# A minibinder for a Bacteroidota DUF4269 domain-containing protein

Target sequence: MVNESDVASLICAKLASFGAVQVGSFPIAVNVKGSDIDIICTFTNQSSFIGQLETLFAGYHGFYLNTKSIRGENCVVCRFVTESIPVEVFGQTTPIHQQYAWQHLQVEHRLLTLGGVNFRNLVMSFRDRGMKTEQAFAHALHLTGDPYEDLLAMFNEPDHSLKQMIAEI

Starting binder sequence: HREEARRLLEDFRRFFREIEEQIGPDSETGRRKLEELRQLFEALSQGLAAALASFSEEELADPTNFFLLRNQRKQYFRAIRLLLRR

A model of the two together, with the target as the first chain:
Amino acid sequence: MVNESDVASLICAKLASFGAVQVGSFPIAVNVKGSDIDIICTFTNQSSFIGQLETLFAGYHGFYLNTKSIRGENCVVCRFVTESIPVEVFGQTTPIHQQYAWQHLQVEHRLLTLGGVNFRNLVMSFRDRGMKTEQAFAHALHLTGDPYEDLLAMFNEPDHSLKQMIAEI
Amino acid sequence: HREEARRLLEDFRRFFREIEEQIGPDSETGRRKLEELRQLFEALSQGLAAALASFSEEELADPTNFFLLRNQRKQYFRAIRLLLRR
Repeated sequence: MVNESDVASLICAKLASFGAVQVGSFPIAVNVKGSDIDIICTFTNQSSFIGQLETLFAGYHGFYLNTKSIRGENCVVCRFVTESIPVEVFGQTTPIHQQYAWQHLQVEHRLLTLGGVNFRNLVMSFRDRGMKTEQAFAHALHLTGDPYEDLLAMFNEPDHSLKQMIAEI
Repeated sequence: HREEARRLLEDFRRFFREIEEQIGPDSETGRRKLEELRQLFEALSQGLAAALASFSEEELADPTNFFLLRNQRKQYFRAIRLLLRR
């Protein structure tokens, strides 16, 4: 039986030189059936990073690798499937701690910690109904804007502000 | 904060030294497994050191950035333990 956590740890270890860390729903246990393993990386040389991704993962089912421009930054997106678990690796030149995916994860973790089991159950009720992670958190907090931007704006908020938002639900 | 981050890296290095002691050089299979793990451990140690180096002192004082280092170390401990069992 393939364990998601084991798969993610091994992939991150293979990409350690690129600062690989798992993000998304699994690290904070808000995943649902079919959730992807999401991994972010940072690189200094795009061609070297792409070459390493090809060396490591081109033999996997569904291997896909492409470059994108996101907010003016060149990014690399790599996808593949291992043992029926979809994996996405995302790389850019931005340091890991400044990447939006990391910042989303930190806000979400803080909200779950501050809101306790009741807030977690509320978020999961929306996840179980098919909302994506950021949408589920934003909906639980009654936020009406773009979920990704609304959560990013919270990254620099102190804990007491986040706790107040949860209390006003 | 930077000293606490160095301790994270030292804990990881100590973990591997304990593995080296457990495996020992008593068999060819053990030696081969240890050499494979040593190469991986070196790459993981370099990754953690690079991550620590990427933070300014101001950034490292932010608890969320320190948590990143803890998460990376946790994942790397898990990866090494998994490969030991094969």

Nothing here is measured in a lab: the structures are predictions, and each effect is judged from the computed interface.

## Binder helix 4 and the surface around target H97

The first mutant carries Y76->D in binder helix 4, where the tyrosine rests against target A16. Grafting this edit onto the starting design, the first incumbent, greatly loosens its predicted grip. The mutant has no reliable placement on the target. A short, charged aspartate is probably a poor substitute for a ring covering a nonpolar patch.

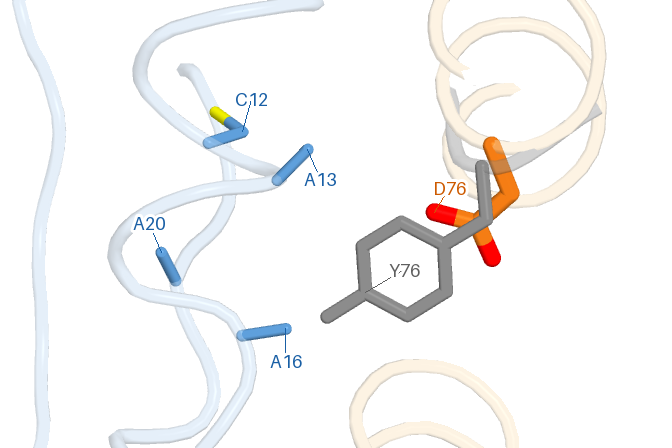
Y76->D near target C12, A13, A16 and A20, with the old side chain gray, the new one orange and target residues blue. These views use one predicted model apiece and draw its polar contacts as dashes; the discussion ignores those that don't recur across predictions.

Next come S54->E in helix 2 and E59->F in helix 3. Binder S54 only grazes target H97, while E59 lies against that histidine and hydrogen bonds to both it and target Q98. Predicted affinity for the pair is compromised, and the binding mode becomes uncertain. Phenylalanine cannot keep the glutamate's hydrogen bonds, which may matter, though this mutant does not separate the edits.

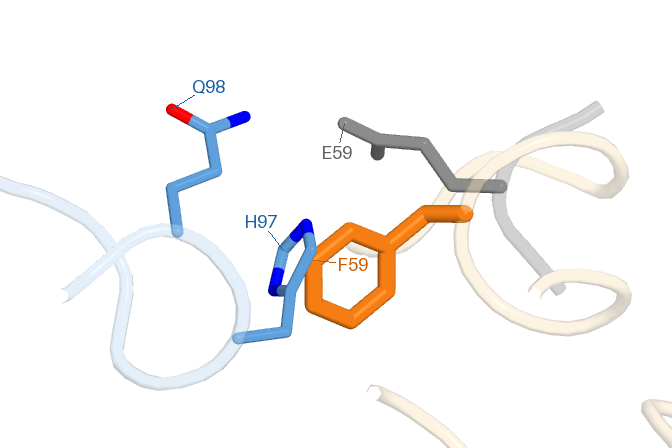
E59->F near target H97 and Q98, with the mutant laid onto the earlier design's pose.

L68->I and L82->R change two leucines of helix 4. Binder L68 nestles among target V21, I96, H97 and W102, and binder L82 meets target D6 and L10. The predicted outcome is a large loss of affinity, with no trustworthy complex. Isoleucine branches closer to the backbone and may fit poorly, while arginine brings charge to the neighborhood of target L10. Either could be responsible.

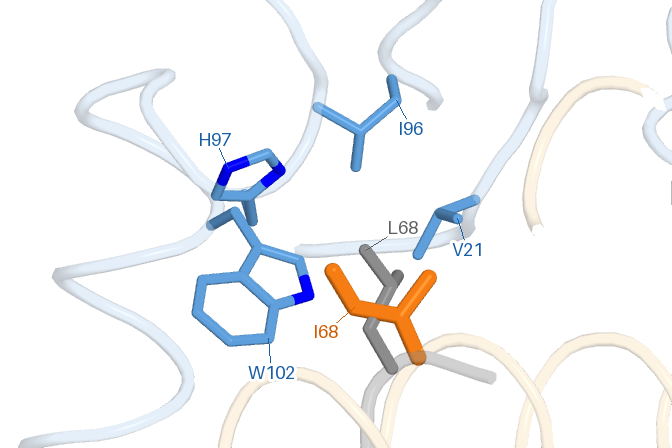
L68->I among target V21, I96, H97 and W102.

S54->Q alters the serine at the edge of target H97, and Q75->L replaces a helix 4 glutamine that leans on target C12. Against the incumbent, the computed binding outcome is a loss. Binder Q54 touches target P95 and hydrogen bonds to the backbone of I96, while its own backbone bonds to H97. Binder L75 shifts to target S9, with side-chain packing and a backbone hydrogen bond. The new contacts may not repay the loss of the C12 contact and of binder R78's hydrogen bond to target S5.

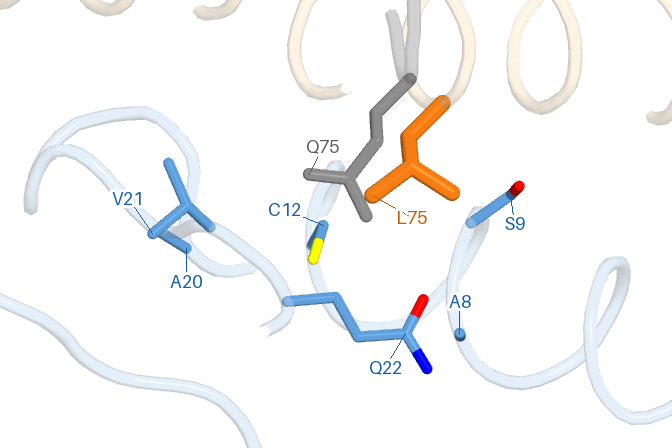
Q75->L near target S9, C12 and V21.

The next mutant combines S54->E, N71->H and Q75->V. Binder S54 skims target H97, N71 in helix 4 skims target V21 and W102, and Q75 sits on target C12. Together the edits lower predicted affinity, and no convincing arrangement emerges. A histidine ring could crowd the space near target W102, but the individual effects are unresolved.

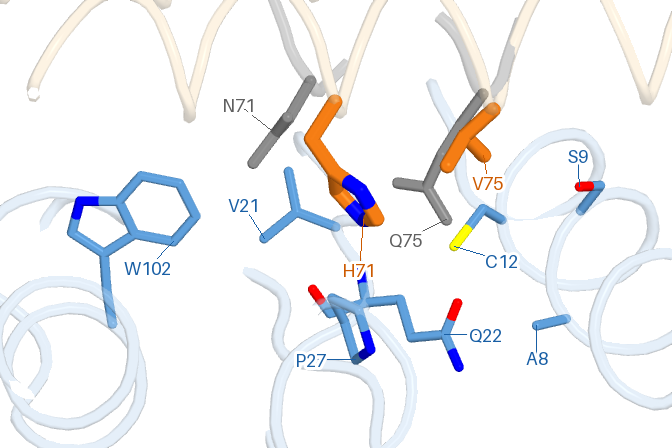
Q75->V and N71->H near target S9, C12, V21, P27 and W102.

S54->E and Q75->V, at the positions facing target H97 and C12, now come with R85->A, which removes a helix 4 arginine with no lasting target contact. Predicted binding improves over the incumbent, and all three edits are carried forward. Binder E54 lies against target H97 and hydrogen bonds to its side chain and backbone. Binder V75 covers target S9 and C12 and makes a backbone hydrogen bond to S9.

Elsewhere, binder A43 gains contact with target A16, T64 bonds to target H109, and Q72 bonds to target H97. Binder E59 gives up its bond to H97, L44 leaves target A13, and Y76 leaves target A16. Glutamate plausibly suits the histidine, and compact valine the small residues opposite it. Since the previous mutant shares both edits, however, the difference between the two lies in keeping N71, introducing A85, or both.

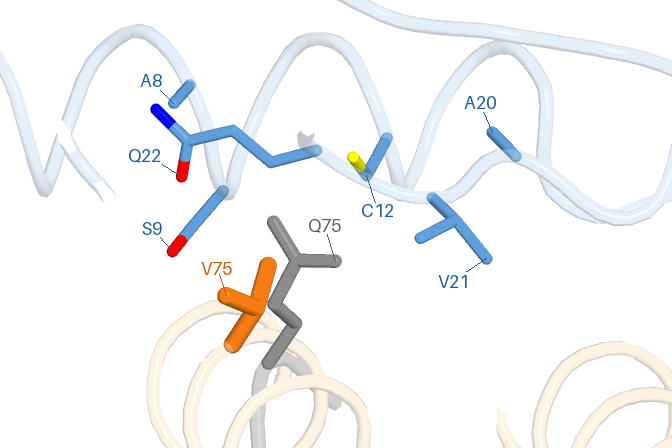
Q75->V near target S9, C12 and V21.

## Binder L68 and the surrounding helices

F67->Y and L68->E change neighbors in helix 4. Binder F67 rests on target H109, and L68 now sits against target W102, L105 and Q106. Grafting both onto the incumbent severely loosens its modelled grip and leaves the docking undefined. Burying a carboxylate beside tryptophan and leucine is a likely cost, although the added tyrosine hydroxyl may also contribute.

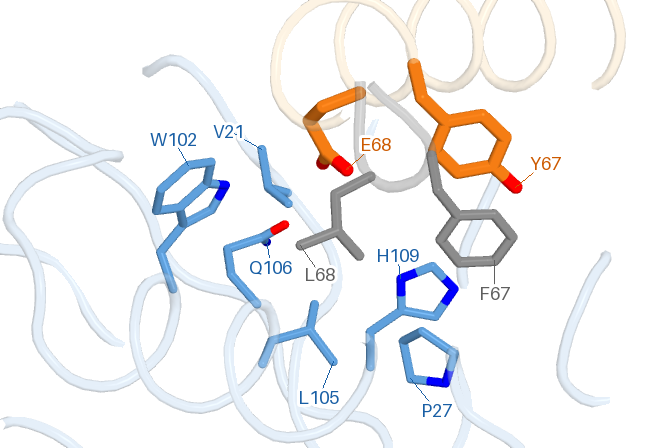
F67->Y and L68->E near target W102, L105, Q106 and H109.

A43->F in helix 2 and A79->R in helix 4 enlarge alanines that touch target A16 and S9, respectively. Predicted affinity is badly compromised, with no dependable pose. Alanine lets a helix approach closely, so a rigid ring or a long charged side chain may hold the surfaces apart. Neither edit can be singled out.

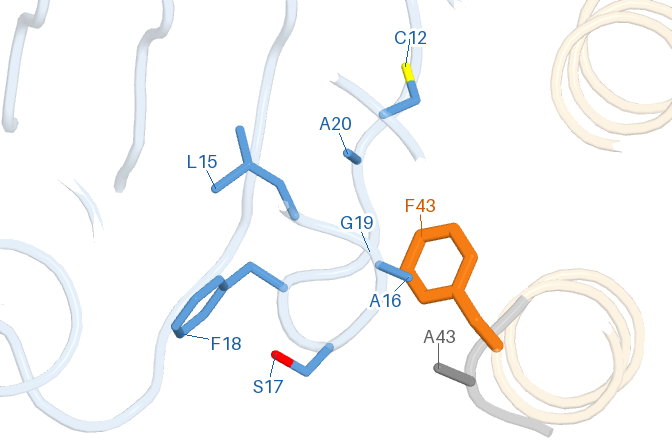
A43->F near target A16, S17 and G19, with the mutant laid onto the earlier design's pose.

E59->F is tried alone, in an incumbent where this helix 3 glutamate has no persistent target contact. The predicted outcome is a large loss of affinity, and the binder finds no settled position. Contacts do not explain this. An exposed aromatic ring may disturb the short helix or the way it positions its neighbors.

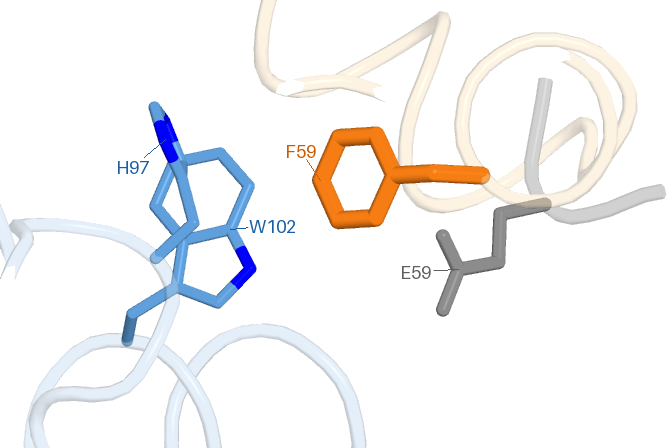
E59->F near target H97 and W102.

L44->W and L68->W put tryptophans in helices 2 and 4. Binder L44 touches target A16, and L68 touches target W102, L105 and Q106. Relative to the incumbent, the computed binding outcome is a heavy loss, without a credible complex. Both positions remain hydrophobic, which suggests excess bulk at one or both.

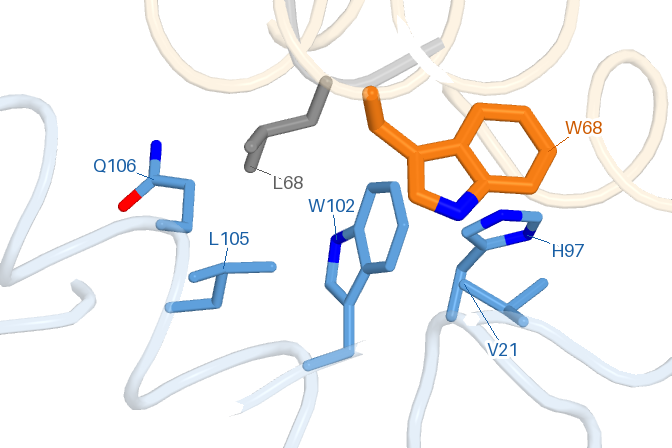
L68->W near target W102, L105 and Q106, with the mutant laid onto the earlier design's pose.

L68->V, on its own, shortens the leucine that meets target W102, L105 and Q106. It sharply lowers predicted affinity, and the placement again becomes unreliable. Valine probably cannot reach as far and is less favorable in a helix. With the isoleucine, glutamate and tryptophan mutants, each of which has a second edit, this points to a need for leucine's particular shape.

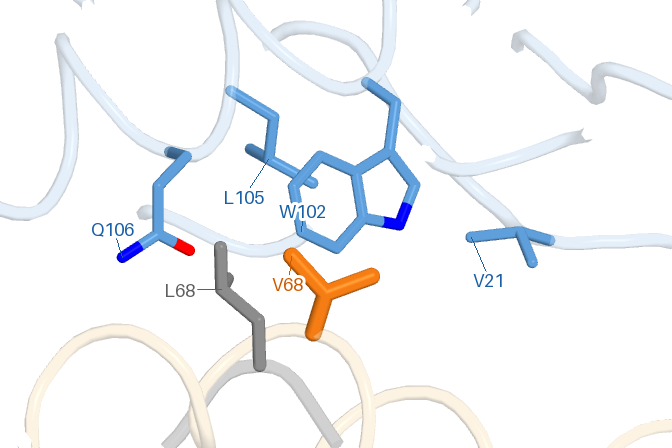
L68->V near target V21, W102, L105 and Q106.

## The patch at target A16

A43->V enlarges the alanine on target A16, and N71->R lengthens an asparagine that only brushes target P27. Predicted binding deteriorates versus the incumbent. Binder V43 touches target A16 and S17, while R71 lies on target P27 and hydrogen bonds to Q22. Binder Q72 trades its bond to target H97 for one to the backbone of target A20, binder Y76 loses its bond to that backbone, and binder L68 loses target Q106. These shifts along helix 4 suggest the arginine is disruptive, though the valine is not excluded.

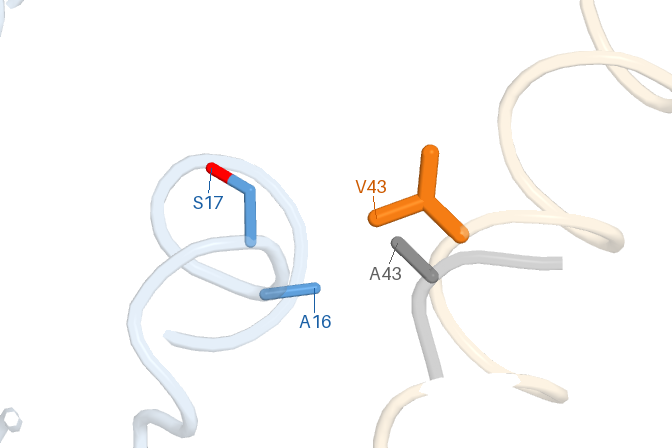
A43->V beside target A16 and S17.

A43->I changes only that helix 2 alanine on target A16. Grafting it onto the incumbent improves the predicted grip, and the edit is kept. Binder I43 still sits on A16, presumably covering more nonpolar surface. The position evidently has room for an aliphatic side chain, so the earlier losses with valine and phenylalanine may reflect their partner edits or a poorer shape.

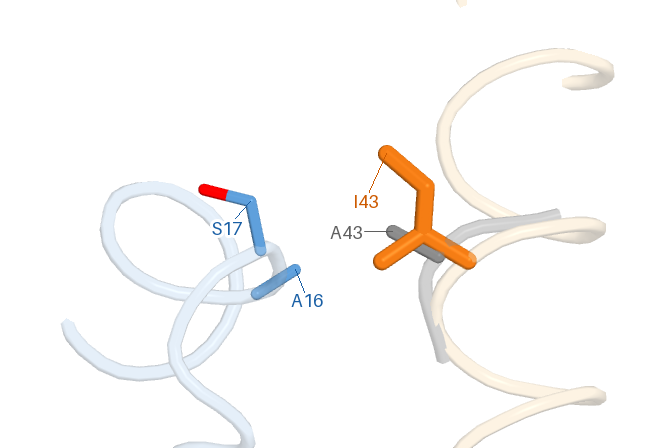
A43->I beside target A16 and S17.

## Polar positions and binder helix 2

E59->F returns, now alongside I43, with the glutamate still making no regular target contact. Predicted affinity is again severely compromised, and no clear binding mode appears. The repeat suggests an indirect structural role for binder E59, and makes this edit a plausible cause of the early loss when it was paired with S54->E.

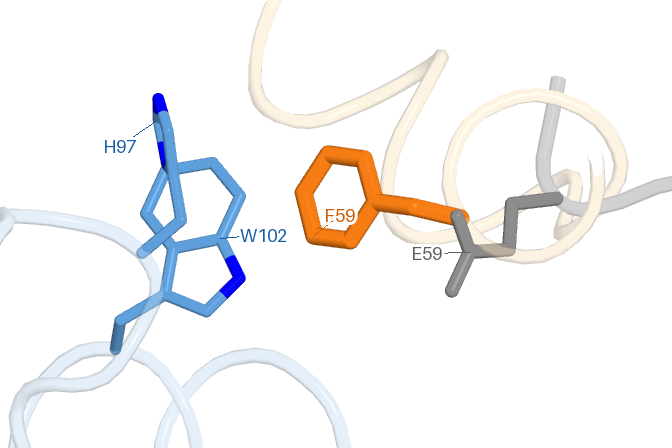
E59->F relative to target H97 and W102.

R78->K swaps one positive residue for another in helix 4. Binder R78 lies along target S5 and S9 and forms a salt bridge with target D6. The predicted outcome is a large loss of affinity. Yet K78 keeps the salt bridge, touches all three residues and hydrogen bonds to S5, so the contacts do not account for the drop. Arginine's broad, flat guanidinium group may engage this site better than lysine's amine.

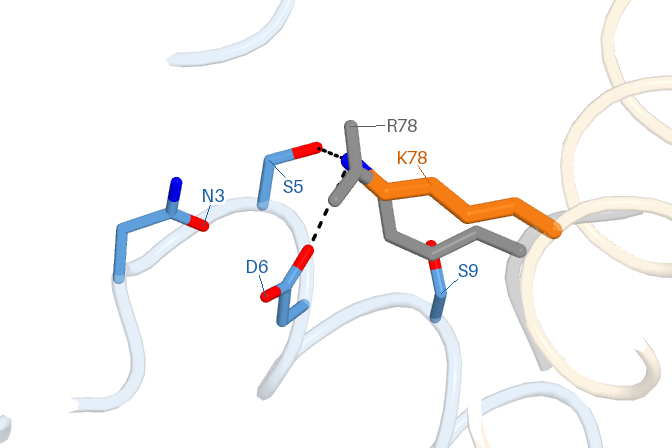
R78->K near target N3, S5, D6 and S9.

E54->H replaces the binder glutamate resting on target H97. Compared with the incumbent, the modelled binding outcome is a large loss. Binder H54 still touches H97 and bonds to it through its own backbone. Further along helix 2, binder L40 loses target A13, and L44 slides from target A16 to A13. The helix seems to shift, and a carboxylate may simply be a better partner for histidine than a second imidazole.

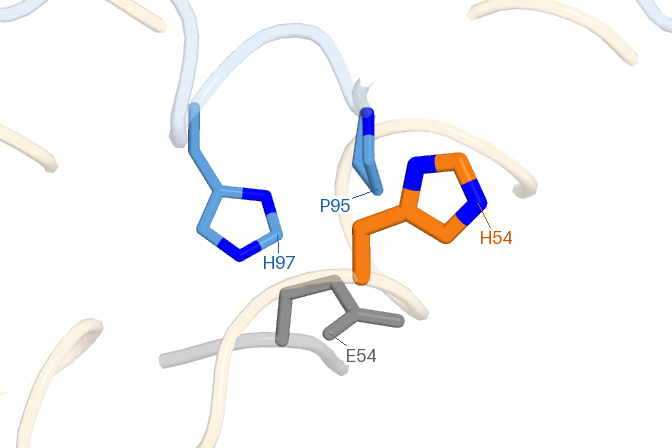
E54->H beside target P95 and H97.

S45->A changes a helix 2 serine with no stable target contact. It comes with T64->D in helix 4, where the threonine touches target Q106, H109 and R110 and hydrogen bonds to H109. The pair raises predicted affinity and becomes part of the incumbent. Binder D64 keeps the H109 bond and the contacts with Q106 and R110, and binder L69 now reaches target W102. A negative charge near R110 may help, although no salt bridge is seen. A45 still makes no steady contact but could stabilize its helix, so the credit remains undivided.

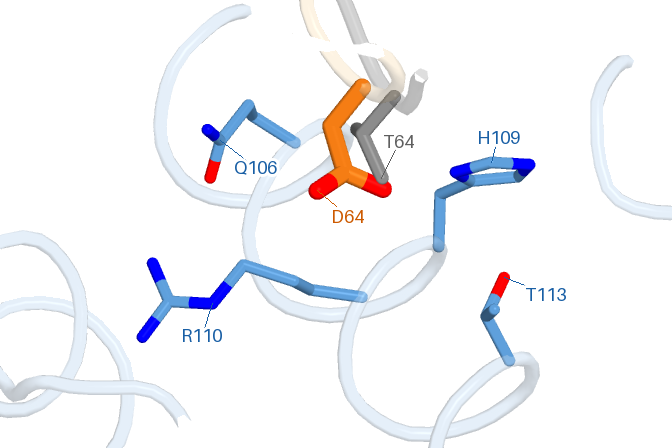
T64->D near target Q106, H109, R110 and T113.

L37->V shortens a helix 2 leucine that has no consistent contact with the target. Predicted binding deteriorates steeply versus the incumbent, and the complex is no longer well defined. No interface contact explains this. The smaller, branched valine may weaken the helix or the binder's internal packing.

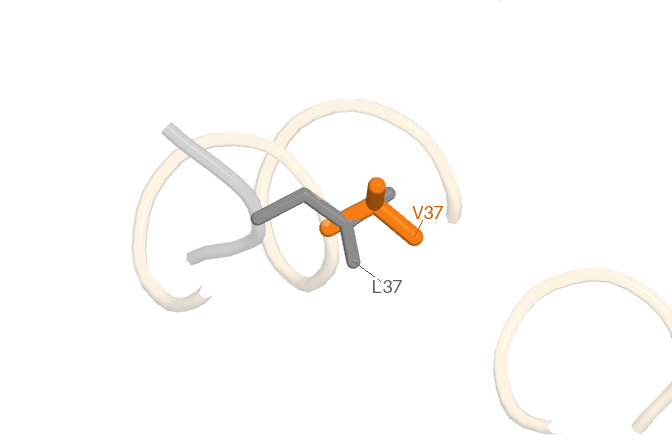
L37->V, with no target residue close enough to be drawn.

## The whole interface

The best design carries A43->I, S45->A, S54->E, T64->D, Q75->V and R85->A. Its interface is confidently modelled, and its predicted binding is far better than that of the starting design.

Final binder sequence: HREEARRLLEDFRRFFREIEEQIGPDSETGRRKLEELRQLFEILAQGLAAALAEFSEEELADPDNFFLLRNQRKVYFRAIRLLLAR

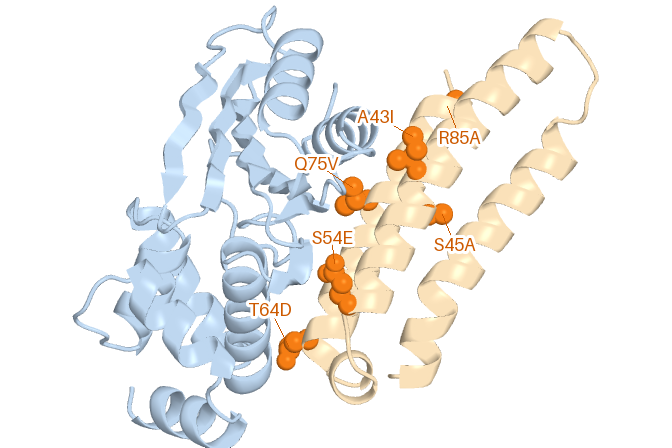
The final complex, with the target pale blue, the binder pale orange and side chains that differ from the start as orange spheres.

## What this target wants

The predictions favor a binder that lays helix 4 across the target and supports it with helix 2. At the hydrophobic center they favor leucine at binder 68, against target W102, L105 and Q106. Binder F55 and L69 also meet W102, and F67 covers target H109.

Along the target's first helix, the preferred design has compact V75 and A79 over target S9, with L82 and L83 on target L10. Binder Y76 hydrogen bonds to the backbone of target A20. From helix 2, binder L40 meets target A13, L44 meets A16, and I43 covers A16 and S17, with isoleucine predicted to outperform alanine there.

At the polar edges, the predictions favor arginine over lysine at binder 78, facing target D6, and glutamate over histidine at binder 54, facing target H97. Aspartate at binder 64 appears to suit target H109 and R110, though it is only tried together with A45.

The predictions argue against aspartate at 76, valine at 68, and phenylalanine at 59 or valine at 37, even though those last two positions lack steady target contacts. Evidence from combined edits also discourages other replacements of L68, larger residues at 71, tryptophan at 44, and arginine at 79 or 82. Added contacts alone do not guarantee stronger predicted binding, and even conservative swaps can be costly.